The target is a phosphotransferase from Pseudomonadota.

Target sequence: MVSAGVALSDLHRQTRLTKLAPSRELLSEARDKQTLAMIAERSPRLADDISKSLSLLLGAGASQSIGPTGLCHGDVRPMNMRVQDERVTFFDFDDCGRGPQWLDVAAMVLWLELTADDHVGALWKAFLTGYGVDENESFFYFVCRMVAGHQLRILRFLFDYCELDGALWADVLTQAKTTVSKAAHRQLRVFVS

Starting binder sequence: MTRKEAEFVVAFLLNYLKQLIKAYRANPGDEDLKDRIEKLVKIIRKILERFNISSEDLEEVLQ

Co-folded model of the target and the binder:
């Protein structure tokens, strides 16, 4: 993970404030509202809980920096990395674009939260050691907000492409609400383990 | 919708599946849990097929 952090830091530093590419669209408030309406059709209570957590993140982050702008890879995950001689190289830039570079950090956080075992905190700390960021309030609010947004994108995919029954929806929405709530309070496993 | 988004969704659903299997092992007579597990496996399989994702691809990512 340290080498992955170094590789991402090098990519971001080399592309910061450079040649403009079309801006990567941030998660929009309108799209989030549509997804919350779809959740509310299943459970008004869970939609309300998720909305309150999102409001906390948006309110707390309103005066915060969004960090450096430059090229974002757009799909930071272990499968888009190749380790060679203890160096990590990124590939598959199909989703790349100009935007807040901490978006790539947020994607790594969600992936670790979903897939990593009991060592998730250690993997995260190793990644940050390589990436080299000041873990200030702006960093955490931005990352947590984007994690919550990625969770909503997962739910939107399920609404659009899958046929879950009521029992599965109840479990899935409860898990999503838990992730968003933990993000709003900086309590993701990645941060506290 | 991209294959990469589908892989995140599968990771989410696999985490949920692990929780269901754990709950079922603690209560093997629970037919509702068994039914949920079977339905969830079918959903995951359909996503993998629709987006041409192999289990080897997921194993590389999960290490």
């Amino acid at each position: 993970m340290v080498s992955a952090g170094v590789a991402l830091s090098d990519l971001h530093r080399q592309t910061r404030l450079t040649k403009l590419a079309p801006s990567r669209e941030l998660l929009s408030e309108a799209r989030d509202k549509q997804t919350l309406a779809m959740i509310a059709e299943r459970s008004p209570r869970l939609a309300d809980d998720i909305s309150k957590s999102l409001s906390l993140l948006l309110g707390a982050g309103a005066s915060q920096s969004i960090g450096p702008t430059g090229l974002c890879h757009g799909d930071v995950r272990p499968m888009n990395m190749r380790v060679q001689d203890e160096r990590v190289t990124f590939f598959d830039f199909d989703d790349c674009g100009r935007g807040p570079q901490w978006l790539d950090v947020a994607a790594m956080v969600l992936w670790l939260e979903l897939t990593a075992d009991d060592h998730v905190g250690a993997l995260w700390k190793a990644f940050l050691t390589g990436y080299g960021v000041d873990e200030n309030e702006s960093f955490f609010y931005f990352v947590c907000r984007m994690v919550a947004g990625h969770q909503l994108r997962i739910l939107r995919f399920l609404f659009d492409y899958c046929e879950l029954d009521g029992a599965l929806w109840a479990d899935v929405l409860t898990q999503a609400k838990t992730t968003v709530s933990k993000a709003a309070h900086r309590q993701l496993r990645v941060f506290v383990s | 919708m991209t294959r990469k988004e589908a892989e995140f969704v599968v990771a989410f659903l696999l985490n949920y599946l692990k929780q269901l299997i754990k709950a079922y092992r603690a209560n093997p007579g629970d037919e509702d849990l068994k039914d949920r597990i079977e339905k969830l496996v079918k959903i995951i399989r359909k996503i993998l097929e629709r987006f041409n994702i192999s289990s080897e691809d997921l194993e590389e990512v999960l290490q």

All structures and outcomes described here are computed predictions, and none has been measured.

## Step 1: L13F+R50Y

With L13F+R50Y, the binder is predicted to grip the target far worse than the starting design. Binder Leu13 originally rests against target Leu158, and binder Arg50 against target Tyr161. With aromatic rings at both positions, the binder cannot be placed reliably, so no contacts show which change is responsible. The starting design remains the running best.

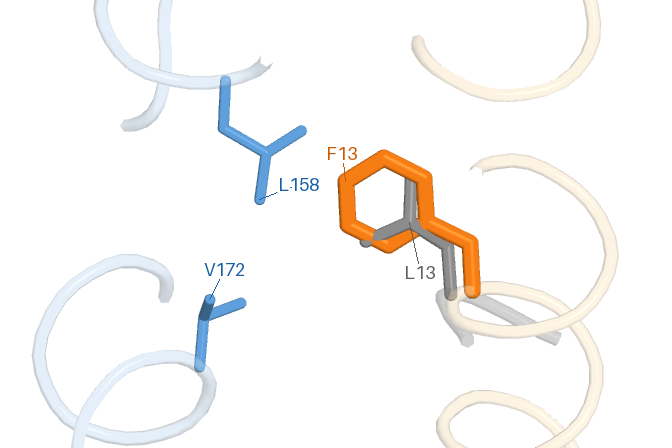
L13F beside target Leu158 and Val172, with the old side chain in gray, the new one in orange and target residues in blue. Dashes in these pictures mark polar contacts in a single prediction; only those that persist from model to model count as bonds in the text.

## Step 2: M1S+E7R

Predicted affinity improves with M1S+E7R. Binder residue 1 gives up its contacts with target Tyr161, and residue 7, on the first helix, reverses charge, trading a salt bridge to target Arg77 for one to Asp92. The binder shifts, bringing its Thr2 against target Tyr161 and its Glu5 against target Arg153. The new seating may explain the gain, though neither change is tested alone. Both carry forward.

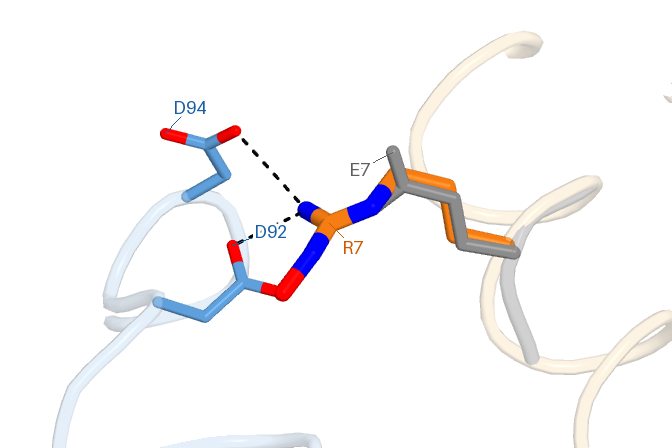
E7R near target Asp92 and Asp94, with the old binder laid onto the new pose.

## Step 3: V9W+I43Y

The modelled interface for V9W+I43Y is far worse than that of the running best. Binder Trp9 keeps valine's contacts with target Phe157 and Leu158 but leaves Ile154 for Leu164 and Val172. Binder Tyr43 adds a hydrogen bond to the backbone of target Glu163. Meanwhile, binder Glu5, Phe8 and Ala11 lose contacts, suggesting that the added bulk disturbs the seating of the first helix.

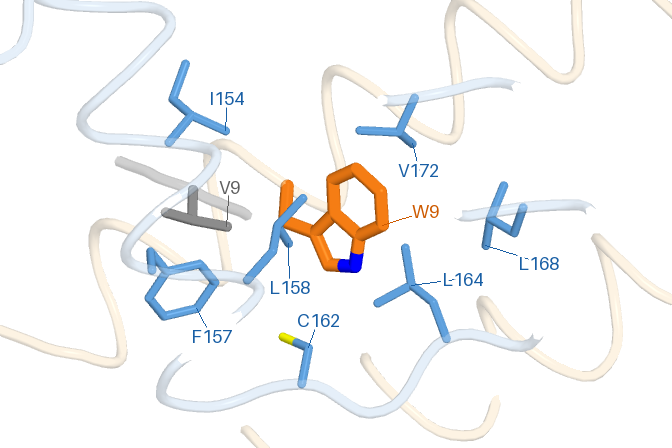
V9W among target Ile154, Phe157, Leu158, Leu164 and Val172.

## Step 4: L13W+F51E

The binder carrying L13W+F51E is predicted to underperform the running best by a wide margin. Its Trp13 lies against target Leu158 and Val172, where leucine only grazes Leu158. On the second helix, however, binder Glu51 loses phenylalanine's contacts with target Phe157 and Tyr161. A carboxylate is a poor partner for those rings, a plausible source of the loss.

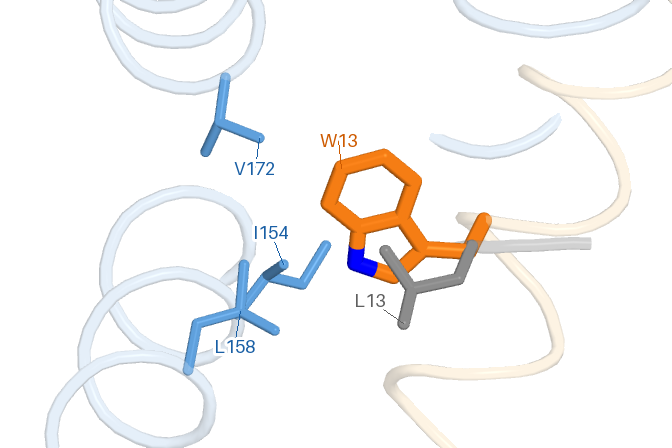
L13W beside target Ile154, Leu158 and Val172.

## Step 5: R36H+K39N+R50L

Variant R36H+K39N+R50L has lower predicted affinity than the running best. The salt bridges from binder Arg36 and Lys39 to target Asp171 and Asp165 become hydrogen bonds, and binder Leu50 hardly reaches target Tyr161. Binder His36 gains contact with target Ala167 and Leu168, but this apparently does not replace the charge and reach of the original side chains.

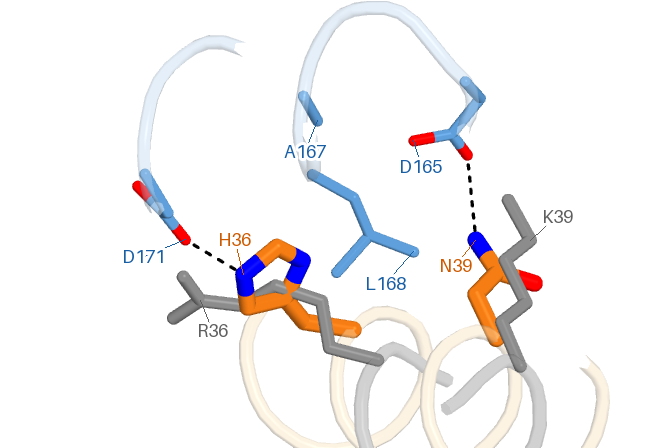
R36H and K39N near target Asp165, Ala167, Leu168 and Asp171.

## Step 6: F8E+V9Y

With F8E+V9Y, the binder is expected to hold the target far more weakly. In the running best, binder Phe8 meets target His150, Arg153 and Ile154, while binder Val9 meets target Ile154, Phe157 and Leu158. A new charge and a larger ring could both disrupt this packing, but the variant has no dependable pose to check that against.

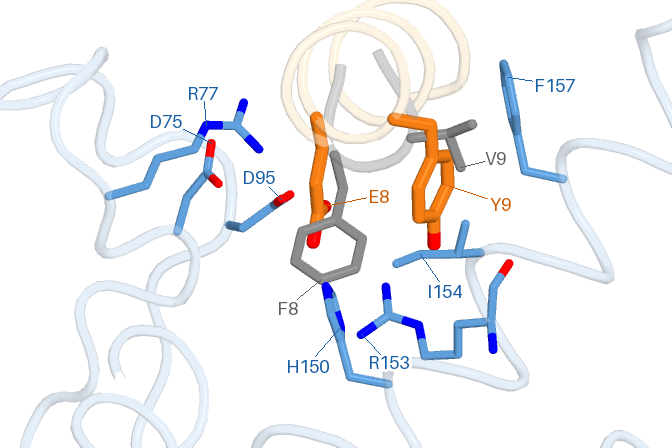
F8E and V9Y near target His150, Arg153, Ile154 and Phe157.

## Step 7: T2L+K39Y+F51I

The computed interface for T2L+K39Y+F51I is worse than that of the running best. Binder Leu2 adds contact with target Phe157, while binder Tyr39 exchanges the salt bridge for hydrogen bonds to the backbone of target Glu163 and Asp165. Binder Ile51 loses hold of target Phe157 and Tyr161, and binder Glu5 loses its salt bridge to target Arg153. These losses seem to outweigh the additions.

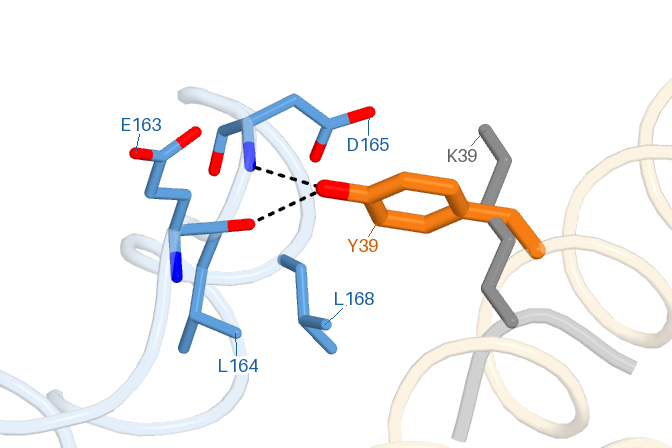
K39Y beside target Glu163, Leu164, Asp165 and Leu168.

## Step 8: R7A+L13K+N15F

R7A+L13K+N15F is predicted to fall far short of the running best. The changes remove the binder side chains that pair with target Asp92 (Arg7) and hydrogen-bond to the backbone of target Trp111 and Leu114 (Asn15). They would also put a lysine near the nonpolar target Leu158. Any of these could matter, and no credible placement emerges to tell them apart.

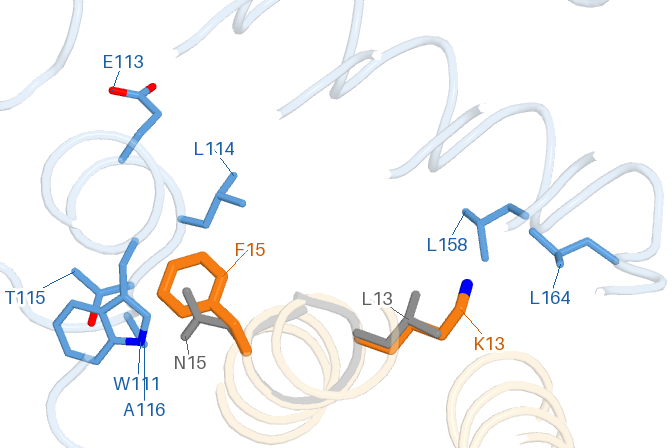
N15F and L13K near target Trp111, Leu114 and Leu158, with the variant laid onto the earlier design's pose.

## Step 9: K4Q+F8Y+V9A

Variant K4Q+F8Y+V9A has higher predicted affinity than the running best. Binder Gln4 forms hydrogen bonds to target Asp75 and the backbone of Gly74, whereas lysine simply lies against Asp94 and Asp95. Binder Tyr8 keeps target Ile154 but moves from His150 and Arg153 to Leu110 and Trp111, adding a hydrogen bond to the backbone of Ala107.

Binder Ala9 touches only target Phe157, yet binder Ala11 and Phe12 gain contact with target Leu114 and Leu158, respectively. The smaller residue may let the helix settle while the new polar groups anchor it, although their contributions cannot be separated. All three changes carry forward.

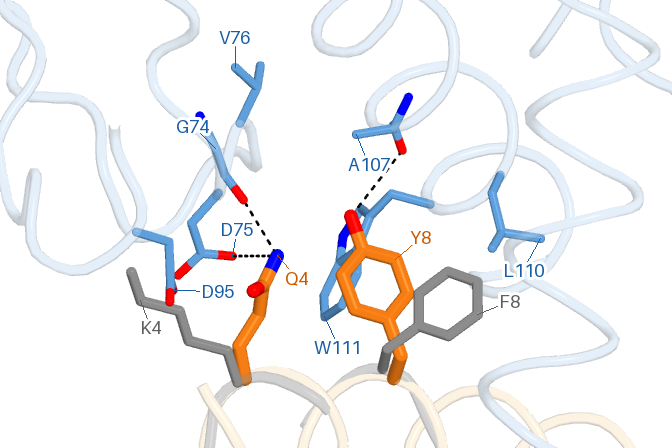
F8Y and K4Q near target Gly74, Asp75, Ala107 and Trp111, with the old binder laid onto the new pose.

## Step 10: E31Q+R36K

With E31Q+R36K, the predicted grip is about the same. Binder residue 31 has no lasting contact with the target in either form. Binder Lys36 preserves the salt bridge to target Asp171 and also touches Leu168, suggesting that either positive side chain can serve here. Neither change is kept.

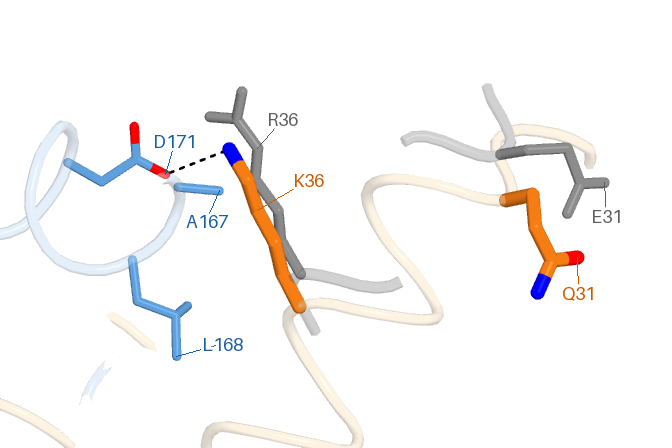
R36K and E31Q, shown with target Ala167, Leu168 and Asp171.

## Step 11: A9P+L13V+R36Y

Predicted affinity worsens sharply with A9P+L13V+R36Y. Beforehand, binder Ala9, Leu13 and Arg36 meet target Phe157, Leu158 and Asp171, respectively; afterward, the pose is too uncertain to read. Proline could distort the first helix, valine has less reach than leucine, and tyrosine lacks the charge for a salt bridge.

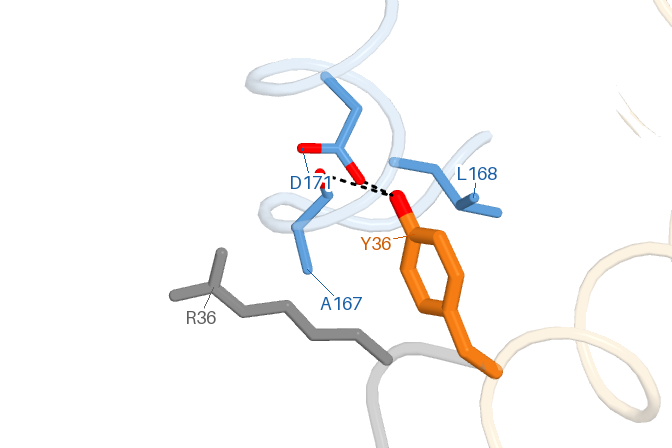
R36Y near target Ala167, Leu168 and Asp171.

## Step 12: L13K+F51L

The modelled interface for L13K+F51L is far poorer than that of the running best. Binder Leu13 normally contacts target Leu158, and binder Phe51 covers target Phe157 and Tyr161. Burying a charge at one site and removing a ring at the other may both be costly, but there is no trustworthy pose to confirm either.

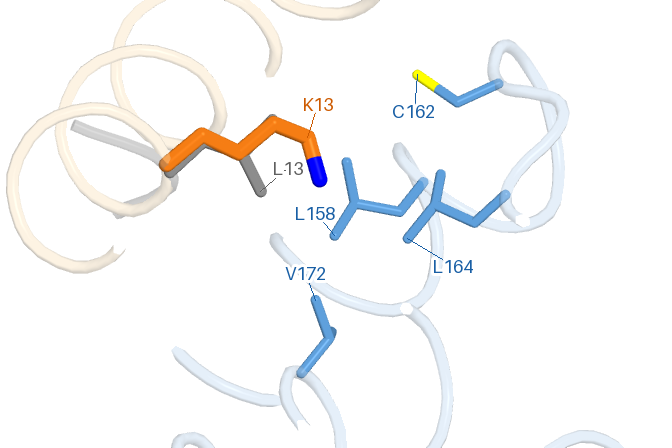
L13K near target Leu158, Cys162, Leu164 and Val172, with the variant laid onto the earlier design's pose.

## Step 13: T2I+V41T

The binder with T2I+V41T is predicted to perform like the running best. Its Ile2 keeps threonine's contact with target Tyr161 and adds Phe157, while binder residue 41 makes no steady contact either way. The extra packing may add little because other binder residues already cover those rings. The running best stands.

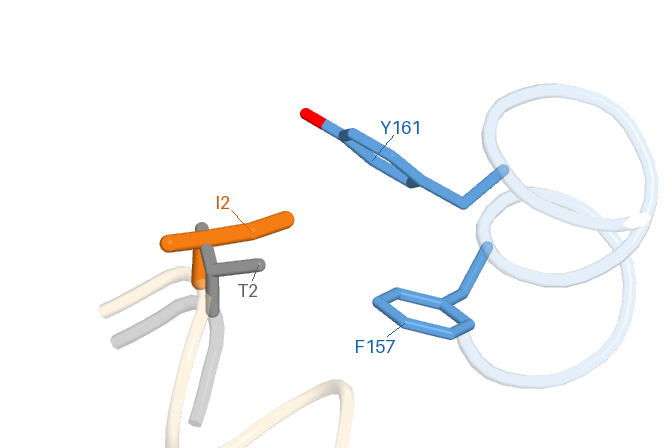
T2I beside target Phe157 and Tyr161.

## Step 14: Y8F+F12W+R36H

Variant Y8F+F12W+R36H has much lower predicted affinity than the running best. Without its hydroxyl, binder residue 8 loses the hydrogen bond to target Ala107 and leaves Leu110 and Trp111. Binder Trp12 keeps most of phenylalanine's neighbors and hydrogen-bonds to target Gln151, but loses Leu158. Binder His36 reduces the salt bridge with target Asp171 to a hydrogen bond. Several anchors alter together, so none can take the blame alone.

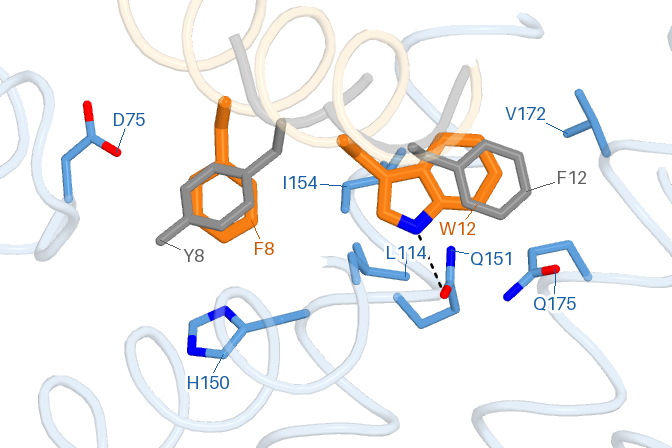
F12W and Y8F among target Leu114, His150, Gln151, Ile154 and Val172.

## Step 15: A9G+A11L+F12I

With A9G+A11L+F12I, the binder is expected to grip about as well as the running best. Its Gly9 only brushes the target, its Leu11 keeps alanine's contacts with target Trp111 and Leu114, and its Ile12 retains just Leu114 from phenylalanine's broad pocket on the target. Gains elsewhere, including a salt bridge from binder Arg3 to target Asp92, may compensate. The changes are not adopted.

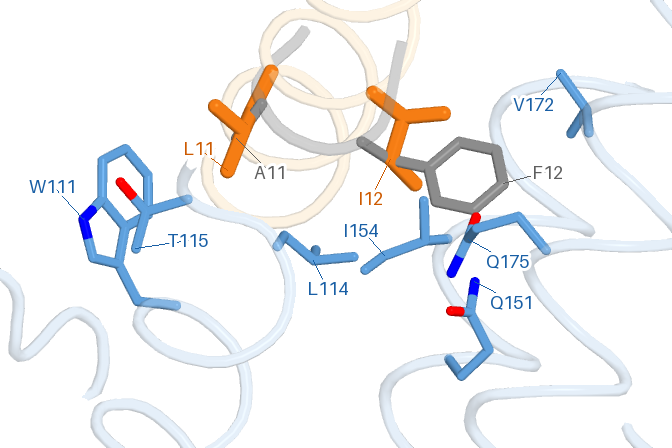
F12I and A11L near target Trp111, Leu114, Ile154 and Val172.

## Step 16: Q4N+L13Y

Predicted affinity is maintained with Q4N+L13Y. The shorter binder Asn4 loses the hydrogen bonds to target Gly74 and Asp75 and touches Asp94 instead, while binder Tyr13 extends beyond target Leu158 to Ile154 and Val172. The pose shifts, drawing binder Tyr8 away from target Leu110 and Trp111. Gains and losses appear to balance, and the running best is unchanged.

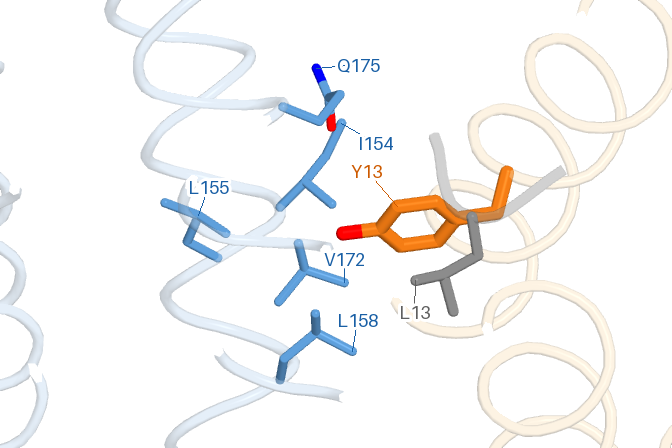
L13Y among target Ile154, Leu155, Leu158, Val172 and Gln175.

## The best design and what the target wants

The best design comes from step 9. It carries M1S+K4Q+E7R+F8Y+V9A and is predicted to bind far better than the start, with a confidently modelled interface.

Final binder sequence: STRQEARYAVAFLLNYLKQLIKAYRANPGDEDLKDRIEKLVKIIRKILERFNISSEDLEEVLQ

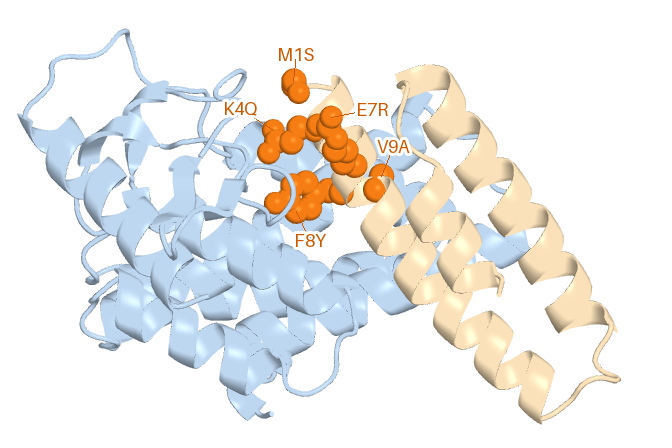
The whole complex, with the target in pale blue, the binder in pale orange and side chains that differ from the start as orange spheres.

The predictions favor a first helix that combines nonpolar packing with polar anchors. Binder Tyr8 lies against target Leu110 and Trp111 and bonds to the backbone of Ala107, while binder Ser1, Gln4 and Arg7 engage target Asp95 and Asp75. Binder position 9 appears to prefer a small residue such as alanine. Binder Phe12 fills a broad pocket, although isoleucine is tolerated alongside other changes. Position 13 suits leucine and accepts tyrosine in one combination, so size alone does not explain the losses involving it.

On the second helix, the predictions favor positive side chains at binder positions 36 and 39, facing target Asp171 and Asp165, with binder Arg50 on target Tyr161 and binder Phe51 on both Phe157 and Tyr161. They disfavor variants with a charge at binder position 8 or 13, a large ring or proline at 9, a neutral residue at 36 or 39, or a replacement for Phe51. Each of these preferences is inferred from changes made in combination.